# Reading a minibinder interface on a bacterial nucleotidyltransferase

A tyrosine stands out at this binding site, offering both an aromatic ring to pack against and a hydroxyl for hydrogen bonds. It belongs to our target, a bacterial nucleotidyltransferase family protein, and facing it is a helical minibinder of 89 residues. Nothing here is measured in a lab: every structure and every outcome comes from a model's predictions.

Target sequence: MITKQYVIKKLKEYKEVLKENFSIKQIGIFGSYAKDNFNDESDIDIYVEFDLDKISLDKYFALIEFLEKKFKRKVDIITKGGIQTIRIPEVKREIEESIKVL

Starting binder: SEREEIHRIFQEAVRAAIERLKELIPGISDEELAEYERELENAAVEFVDDYMKYNKAYGLIETLEELREAADELMDHVIIDILYRYKKR

Computed backbone of the complex, before any changes:
Amino acid sequence: MITKQYVIKKLKEYKEVLKENFSIKQIGIFGSYAKDNFNDESDIDIYVEFDLDKISLDKYFALIEFLEKKFKRKVDIITKGGIQTIRIPEVKREIEESIKVL
Amino acid sequence: SEREEIHRIFQEAVRAAIERLKELIPGISDEELAEYERELENAAVEFVDDYMKYNKAYGLIETLEELREAADELMDHVIIDILYRYKKR
């Protein structure tokens, strides 16, 4: 079973690769793993702040592939910009409150 | 896969938008073009991020054809805003 501690540990371990290869300024978790409400089938919800001067569609999708290969689990990403586009205030607030930046 | 189709749709839309921008501003500098390219890419990433995370729960886009239309519309809006700012310089 993949734990919150394991996810955090691995994301910290990958921090330099994430910065250099995927143009990430900040990374964190949100959703079920951040709230300690996960099971063996839970997706891993990852918060990302990209360097907007260097981000691309290719890097966005490659990041998802990289993380899914490392965790062997489905990974869902939300970006700092993507949070700002959420039209339902309750959903936006819930996500913002759950984010744990590493 | 669906993820690969989404990636391709927006890649194509951004590439087409960049080419259209070059046609609409034929003397554009490399520096200006790079800034506008970043705007097009950022808009695409933001839209895709929202679509992939929330569209199944809350969205109005049900088919890849509709998604392609949305991608083209998004690019058109960004281009129009770019042209407005460029012509005001």

The binder's helix 1 rests against the target helix that carries Leu57, Asp58, Phe61 and that tyrosine, Tyr60. Binder helix 2 crosses the same surface and continues over the target strand running from Asp76 to Thr79. Each candidate makes one edit to the template, meaning the best design so far, and is compared with it.

## The middle of helix 2

Q: What happens when we edit the binder's Asp49 to Arg?

A: Computed binding goes down sharply. In the template, Asp49 hydrogen-bonds to the target's Tyr60 and Thr79, including the Thr79 backbone, and lies against Ile78. With arginine, the model cannot place the binder reliably. A long, positive side chain is probably a poor fit for a space that held a short hydrogen-bond acceptor.

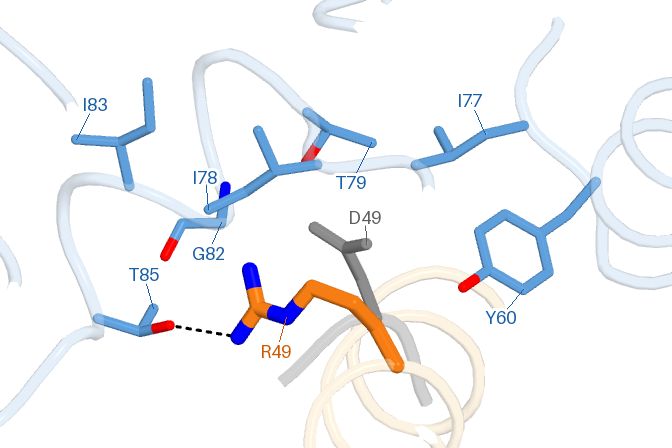
Binder Asp49 to Arg, with the old side chain in gray, the new one in orange, and target residues including Tyr60, Ile78 and Thr79 in blue. Only one of the repeated predictions is pictured each time, with dashes for its possible hydrogen bonds; the text counts only contacts that most of the models share.

Q: How does Glu41 to His, earlier in the same binder helix, fare?

A: This candidate ranks far worse. Glu41 rests on the target's Ser56 and hydrogen-bonds to the backbone of Leu57, at the start of a helix, where exposed amide groups often welcome an acidic side chain. Histidine may be unable to reproduce that fit, but there is no trustworthy predicted complex in which to check.

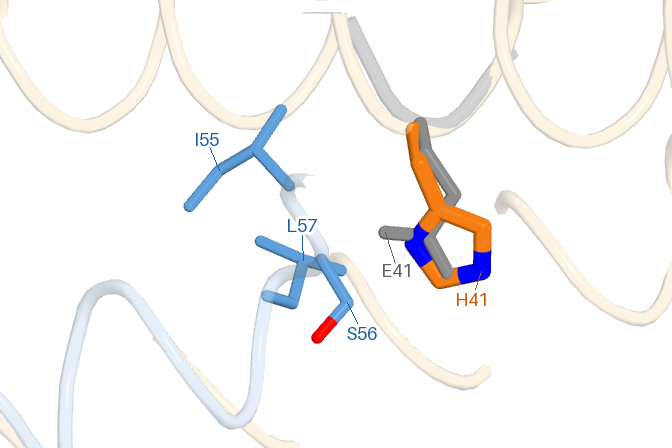
Binder Glu41 to His, with target Ile55, Ser56 and Leu57.

Q: What does the binder edit Glu46 to Gln do?

A: The ranking holds about steady. Glu46 sits against the target's Gly81 and Thr85, whereas glutamine only grazes Gly81. Neither the glutamate's charge nor its packing seems to contribute much, and the starting design remains the template.

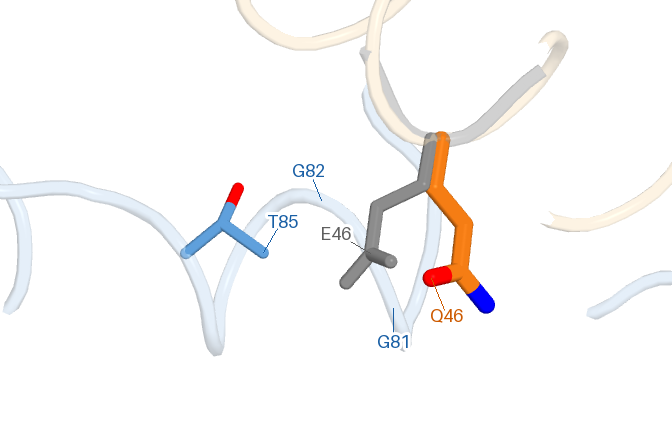
Binder Glu46 to Gln, with target Gly81, Gly82 and Thr85.

Q: What about Asp49 to Leu in the binder?

A: By the model, it is far less likely to bind. Leucine branches much as aspartate does, but its side chain cannot hydrogen-bond to the target's Tyr60 or Thr79, and the prediction settles on no clear arrangement. Greasy bulk may be unwelcome so close to those polar groups.

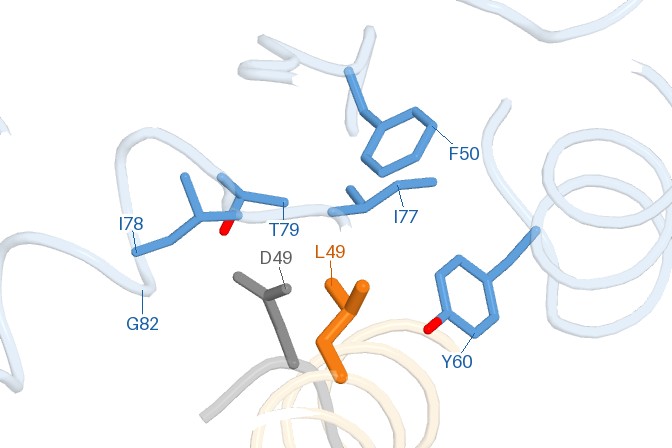
Binder Asp49 to Leu, with target Phe50, Tyr60, Ile78 and Thr79.

Q: How does the model respond to Glu46 to Ser in the binder?

A: Computed binding is essentially unchanged, and the edit is not kept. Glutamate's packing gives way to faint contact with the target's Gly81, Gly82 and Thr85. As with glutamine, this suggests that the long acidic side chain is doing little.

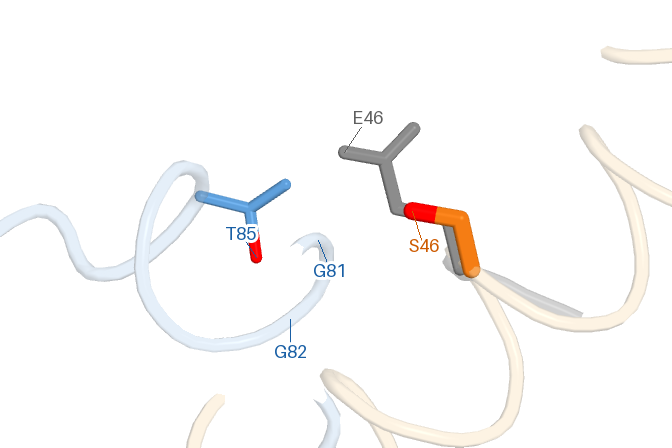
Binder Glu46 to Ser, with target Gly81, Gly82 and Thr85.

Q: And the binder edit Asp49 to Ser?

A: Computed binding goes up, and this candidate becomes the template. Serine still touches the target's Tyr60 and Ile78, but aspartate's hydrogen bonds are gone, and binder Glu46 loses contact with target Thr85.

These losses do not explain the gain. One reading that also fits arginine and leucine is that the spot is cramped and prefers something small and polar. Serine might also avoid the cost of stripping water from a charged group.

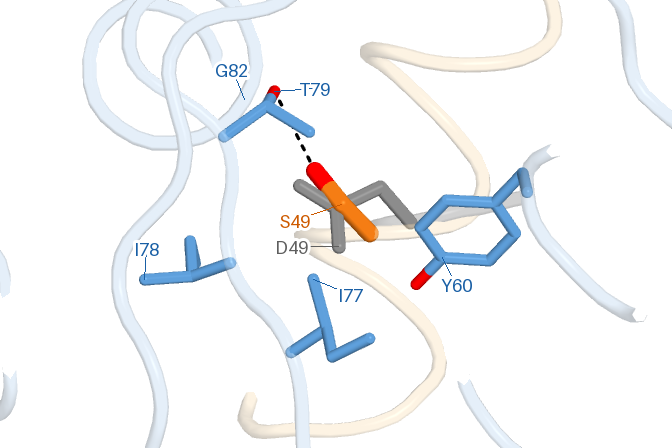
Binder Asp49 to Ser, with target Tyr60, Ile78 and Thr79.

## Helix 1 and the hydrophobic side chains of helix 2

Q: With Ser49 in place, what comes of Arg3 to Asn in the binder's helix 1?

A: It ranks about level with the template, so Arg3 stays. Asparagine keeps the contact with target Phe61 but gives up the salt bridge to Glu68. Meanwhile, binder Ile6 and His7 pick up packing on target Phe61 and Leu57, respectively. The salt bridge may be worth little, or the new packing may offset its loss.

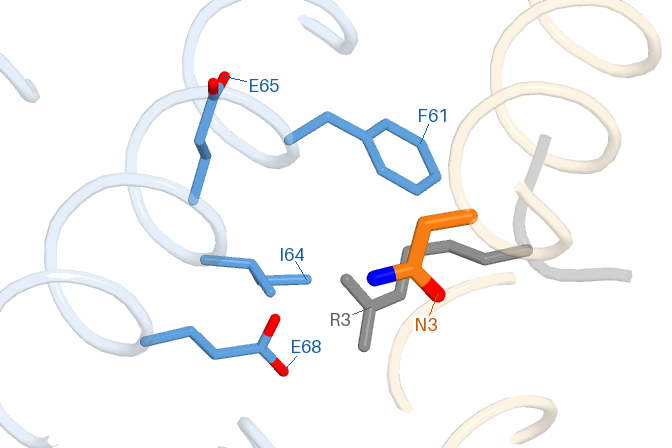
Binder Arg3 to Asn, with target Phe61, Ile64, Glu65 and Glu68.

Q: On the binder's helix 2, what is the effect of Val48 to Asp?

A: Computed binding goes down steeply. Val48 nestles against the rings of the target's Tyr60 and Phe61. Aspartate still touches both and adds a hydrogen bond to Tyr60, while binder Ile6 and Glu41 gain some packing. However, binder Ser49 comes away from Tyr60, and binder Arg3 loses its salt bridge to target Glu68. Burying a charge against aromatic rings probably costs more than the hydrogen bond repays.

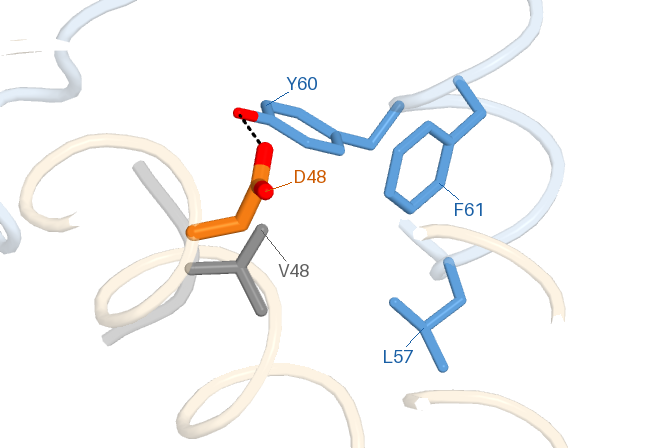
Binder Val48 to Asp, with target Leu57, Tyr60 and Phe61.

Q: One turn back along that helix, how does Ala44 to Arg compare?

A: It ranks far worse. Alanine's methyl group lies directly against the target's Leu57, and with arginine there the model finds no convincing way to seat the binder. The likely reason is that the helices pass too closely to admit a long, charged side chain.

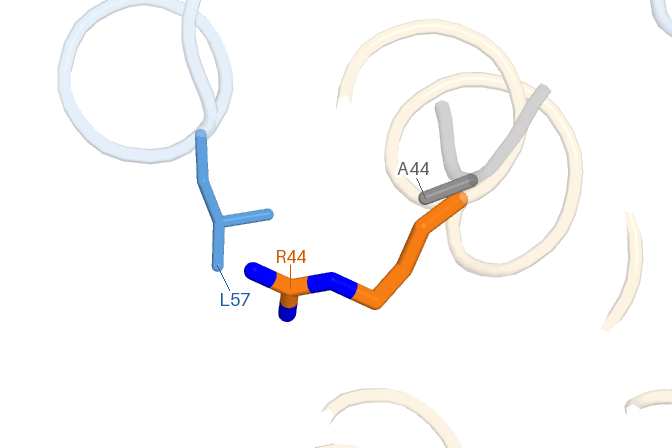
Binder Ala44 to Arg, with target Leu57.

Q: Where does the binder edit Phe47 to Leu land?

A: This candidate is less likely to bind, by the model. Neither side chain makes lasting contact with the target, yet binder Ser49 loses its packing against target Ile78. The effect looks indirect: the larger ring may support the binder's own fold and so help position helix 2.

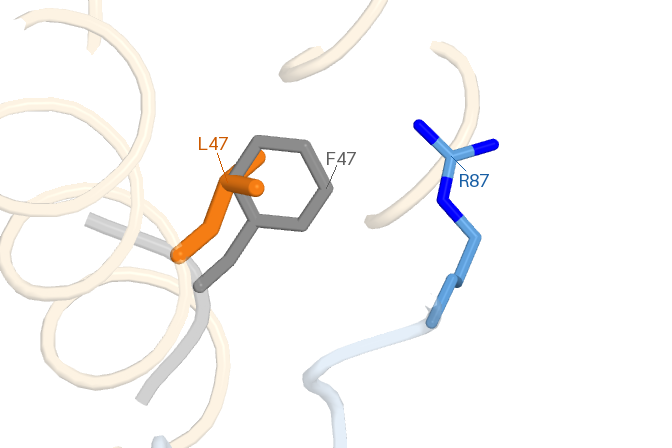
Binder Phe47 to Leu, with target Arg87.

Q: What follows from Val45 to Gly in the binder?

A: Computed binding goes down by a wide margin. Val45 fits against the target's Leu57 and Tyr60, and without it the binder's placement becomes uncertain. Glycine removes that hydrophobic packing and also tends to loosen helices, so either effect could be responsible. The template still carries only the Ser49 edit.

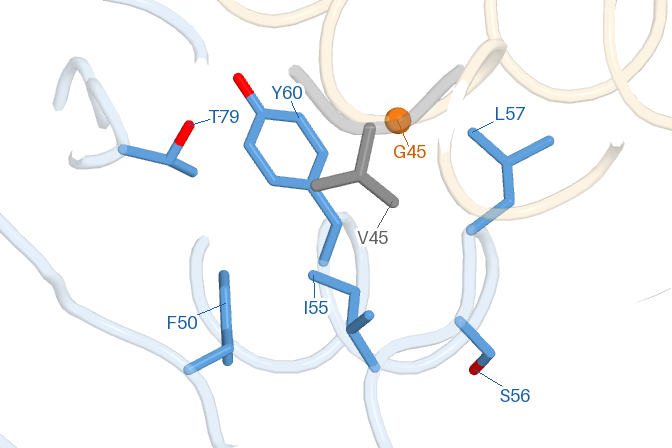
Binder Val45 to Gly, with target residues including Ile55, Leu57 and Tyr60.

## Polar positions along helix 2

Q: How does Ser49 to Thr play out in the binder?

A: It ranks far worse than the template. Serine touches both Tyr60 and Ile78 on the target, while threonine keeps only Ile78. Threonine retains the hydroxyl but adds a methyl group close to the backbone. That supports the idea of a tight space, where shape matters as well as polarity.

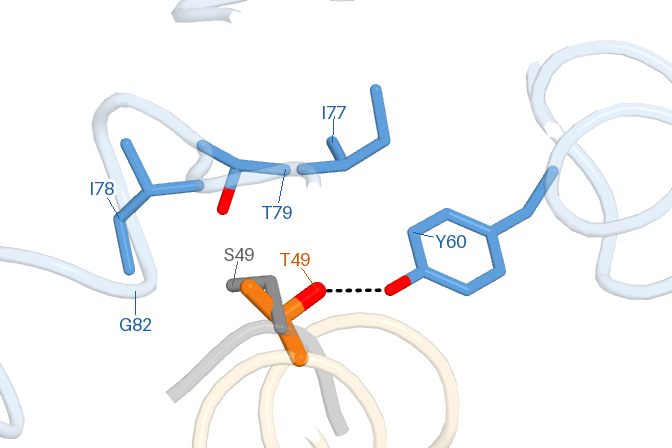
Binder Ser49 to Thr, with target Tyr60, Ile78 and Thr79.

Q: What does Glu46 to Gln do now that the binder carries Ser49?

A: Computed binding stays about where it was, and the template is unchanged. Both side chains lean on the target's Gly81. Elsewhere, binder Lys56 comes near the similarly charged target Lys74, with no evident net penalty.

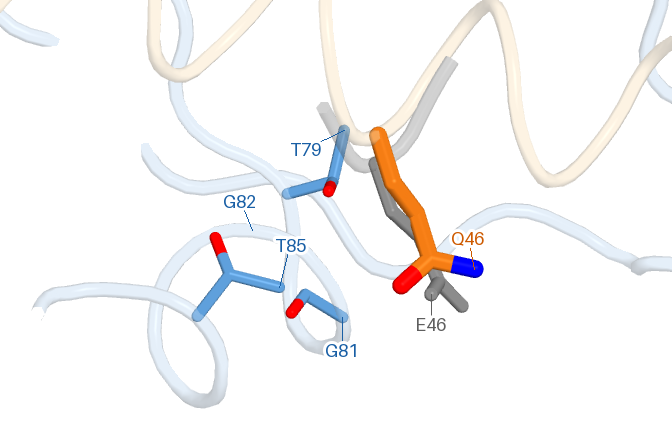
Binder Glu46 to Gln, with target Thr79, Gly81, Gly82 and Thr85.

Q: What is the result of Lys53 to Glu, a charge reversal in the binder?

A: Computed binding goes down. Lys53 forms salt bridges with the target's Asp45 and Asp76, and glutamate puts a negative charge beside those same acids. It still packs against target Phe30 and now Ile78, and binder Asp50 gains a hydrogen bond to target Thr85. These apparently cannot make up for turning attraction into repulsion, so lysine stays.

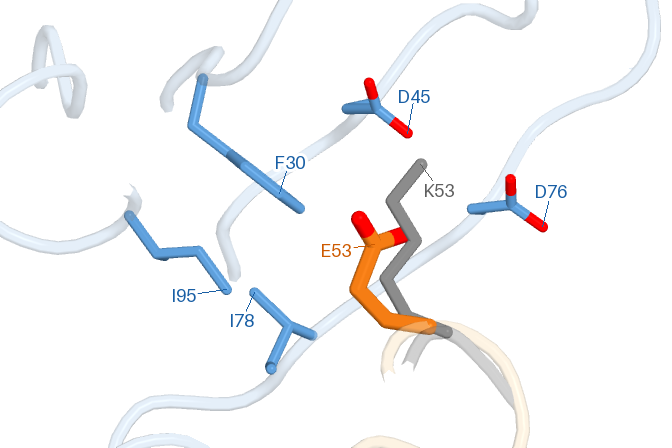
Binder Lys53 to Glu, with target Phe30, Asp45, Asp76 and Ile78.

Q: How does the binder fare with Glu41 to Tyr?

A: By the model, it is about as likely to bind as the template, which keeps Glu41. Tyrosine loses the hydrogen bond to the target's Leu57 backbone but lies against both Ser56 and Leu57. Binder Gln11 also trades its hydrogen bond to target Asp58 for contact with Leu57.

Added packing may be standing in for the lost bonds. The contacts do not show why histidine does so much worse, and that edit is made on a different template, with Asp49.

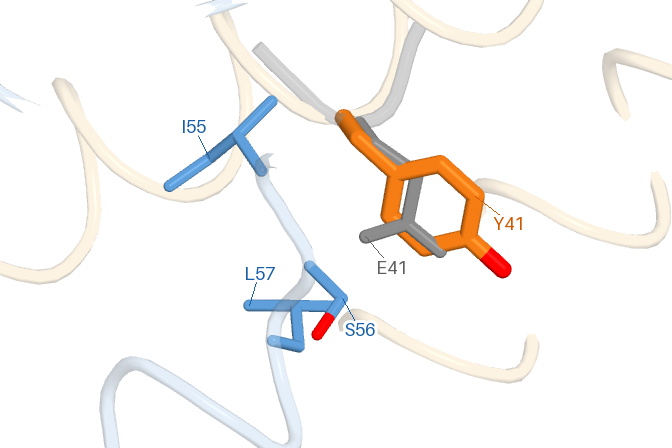
Binder Glu41 to Tyr, with target Ile55, Ser56 and Leu57.

Q: What happens with Glu46 to Asp in the binder?

A: Computed binding goes up sharply, making this candidate the new template. Where glutamate touches only the target's Gly81, aspartate packs against Gly81 and Gly82 and hydrogen-bonds to Thr79. Nearby, binder Ser49 gains a hydrogen bond to the Thr79 backbone, and binder Asp50 gains one to target Thr85.

The charge is the same, so geometry is the likely cause. Glutamate and glutamine may be too long for this bond and serine too short, while aspartate seems to let the helix settle close to the target's glycines.

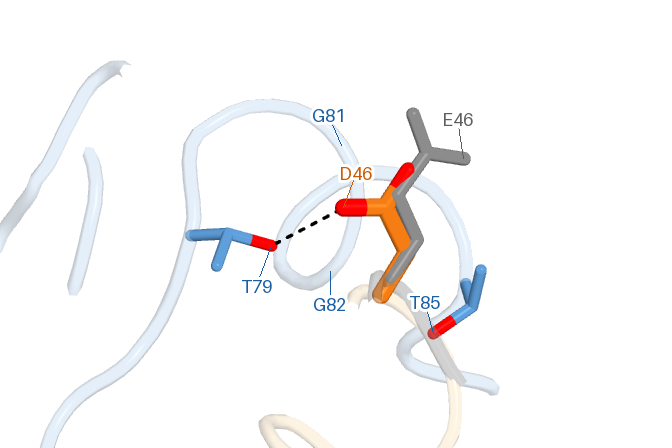
Binder Glu46 to Asp, with target Thr79, Gly81, Gly82 and Thr85.

## The loop beyond helix 2

Q: With Asp46 and Ser49 in the template, what does Leu60 to Trp do in the binder's loop?

A: It ranks about the same and is not carried forward. Leucine merely brushes the target's Arg87, whereas tryptophan's broad ring rests on Arg87 and Ile88. The contact joins one loop to another, and their flexibility may limit what the extra packing is worth.

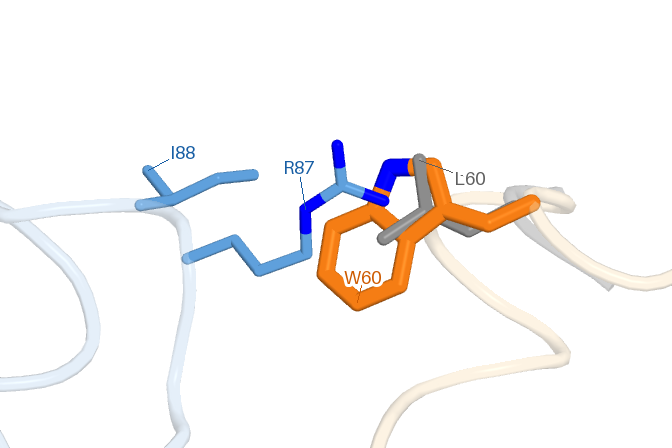
Binder Leu60 to Trp, with target Arg87 and Ile88.

## The whole interface

The best design overall combines Asp49 to Ser with Glu46 to Asp. It ranks far better than the starting binder, and the model is confident in its interface.

Final binder: SEREEIHRIFQEAVRAAIERLKELIPGISDEELAEYERELENAAVDFVSDYMKYNKAYGLIETLEELREAADELMDHVIIDILYRYKKR

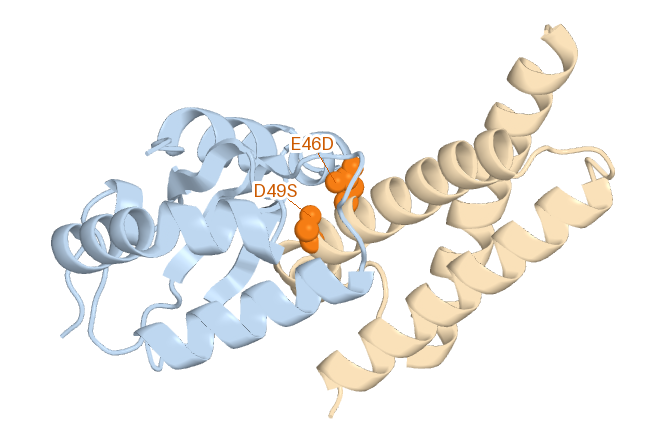
The final complex, with the target in pale blue, the binder in pale orange, and the changed side chains, Asp46 and Ser49, as orange spheres.

## What this target wants from a binder

The predictions favor compact hydrophobic side chains over the target's Leu57, Tyr60 and Phe61. Binder Ala44, Val45 and Val48 supply them, flanked by Phe10 and Met52, which no candidate tests. Binder Phe47 is preferred to leucine, probably as structural support.

Around the target's Thr79, they favor short polar side chains: serine at binder position 49 and aspartate at 46, with binder Asp50 reaching target Thr85. Asp46 is only tried alongside Ser49, so its benefit may depend on that pairing. Opposite the target's Asp45 and Asp76, they favor a positive charge, as in binder Lys53.

There is more freedom toward the edges, where binder position 3 accepts asparagine and position 60 accepts tryptophan, both without predicted gain. Position 41 takes glutamate or tyrosine, though histidine ranks far worse on the starting template. The other things to avoid in the binder, by the model, are a bulky charged residue at 44, glycine at 45, an acid at 48 or 53, and side chains larger than serine at 49.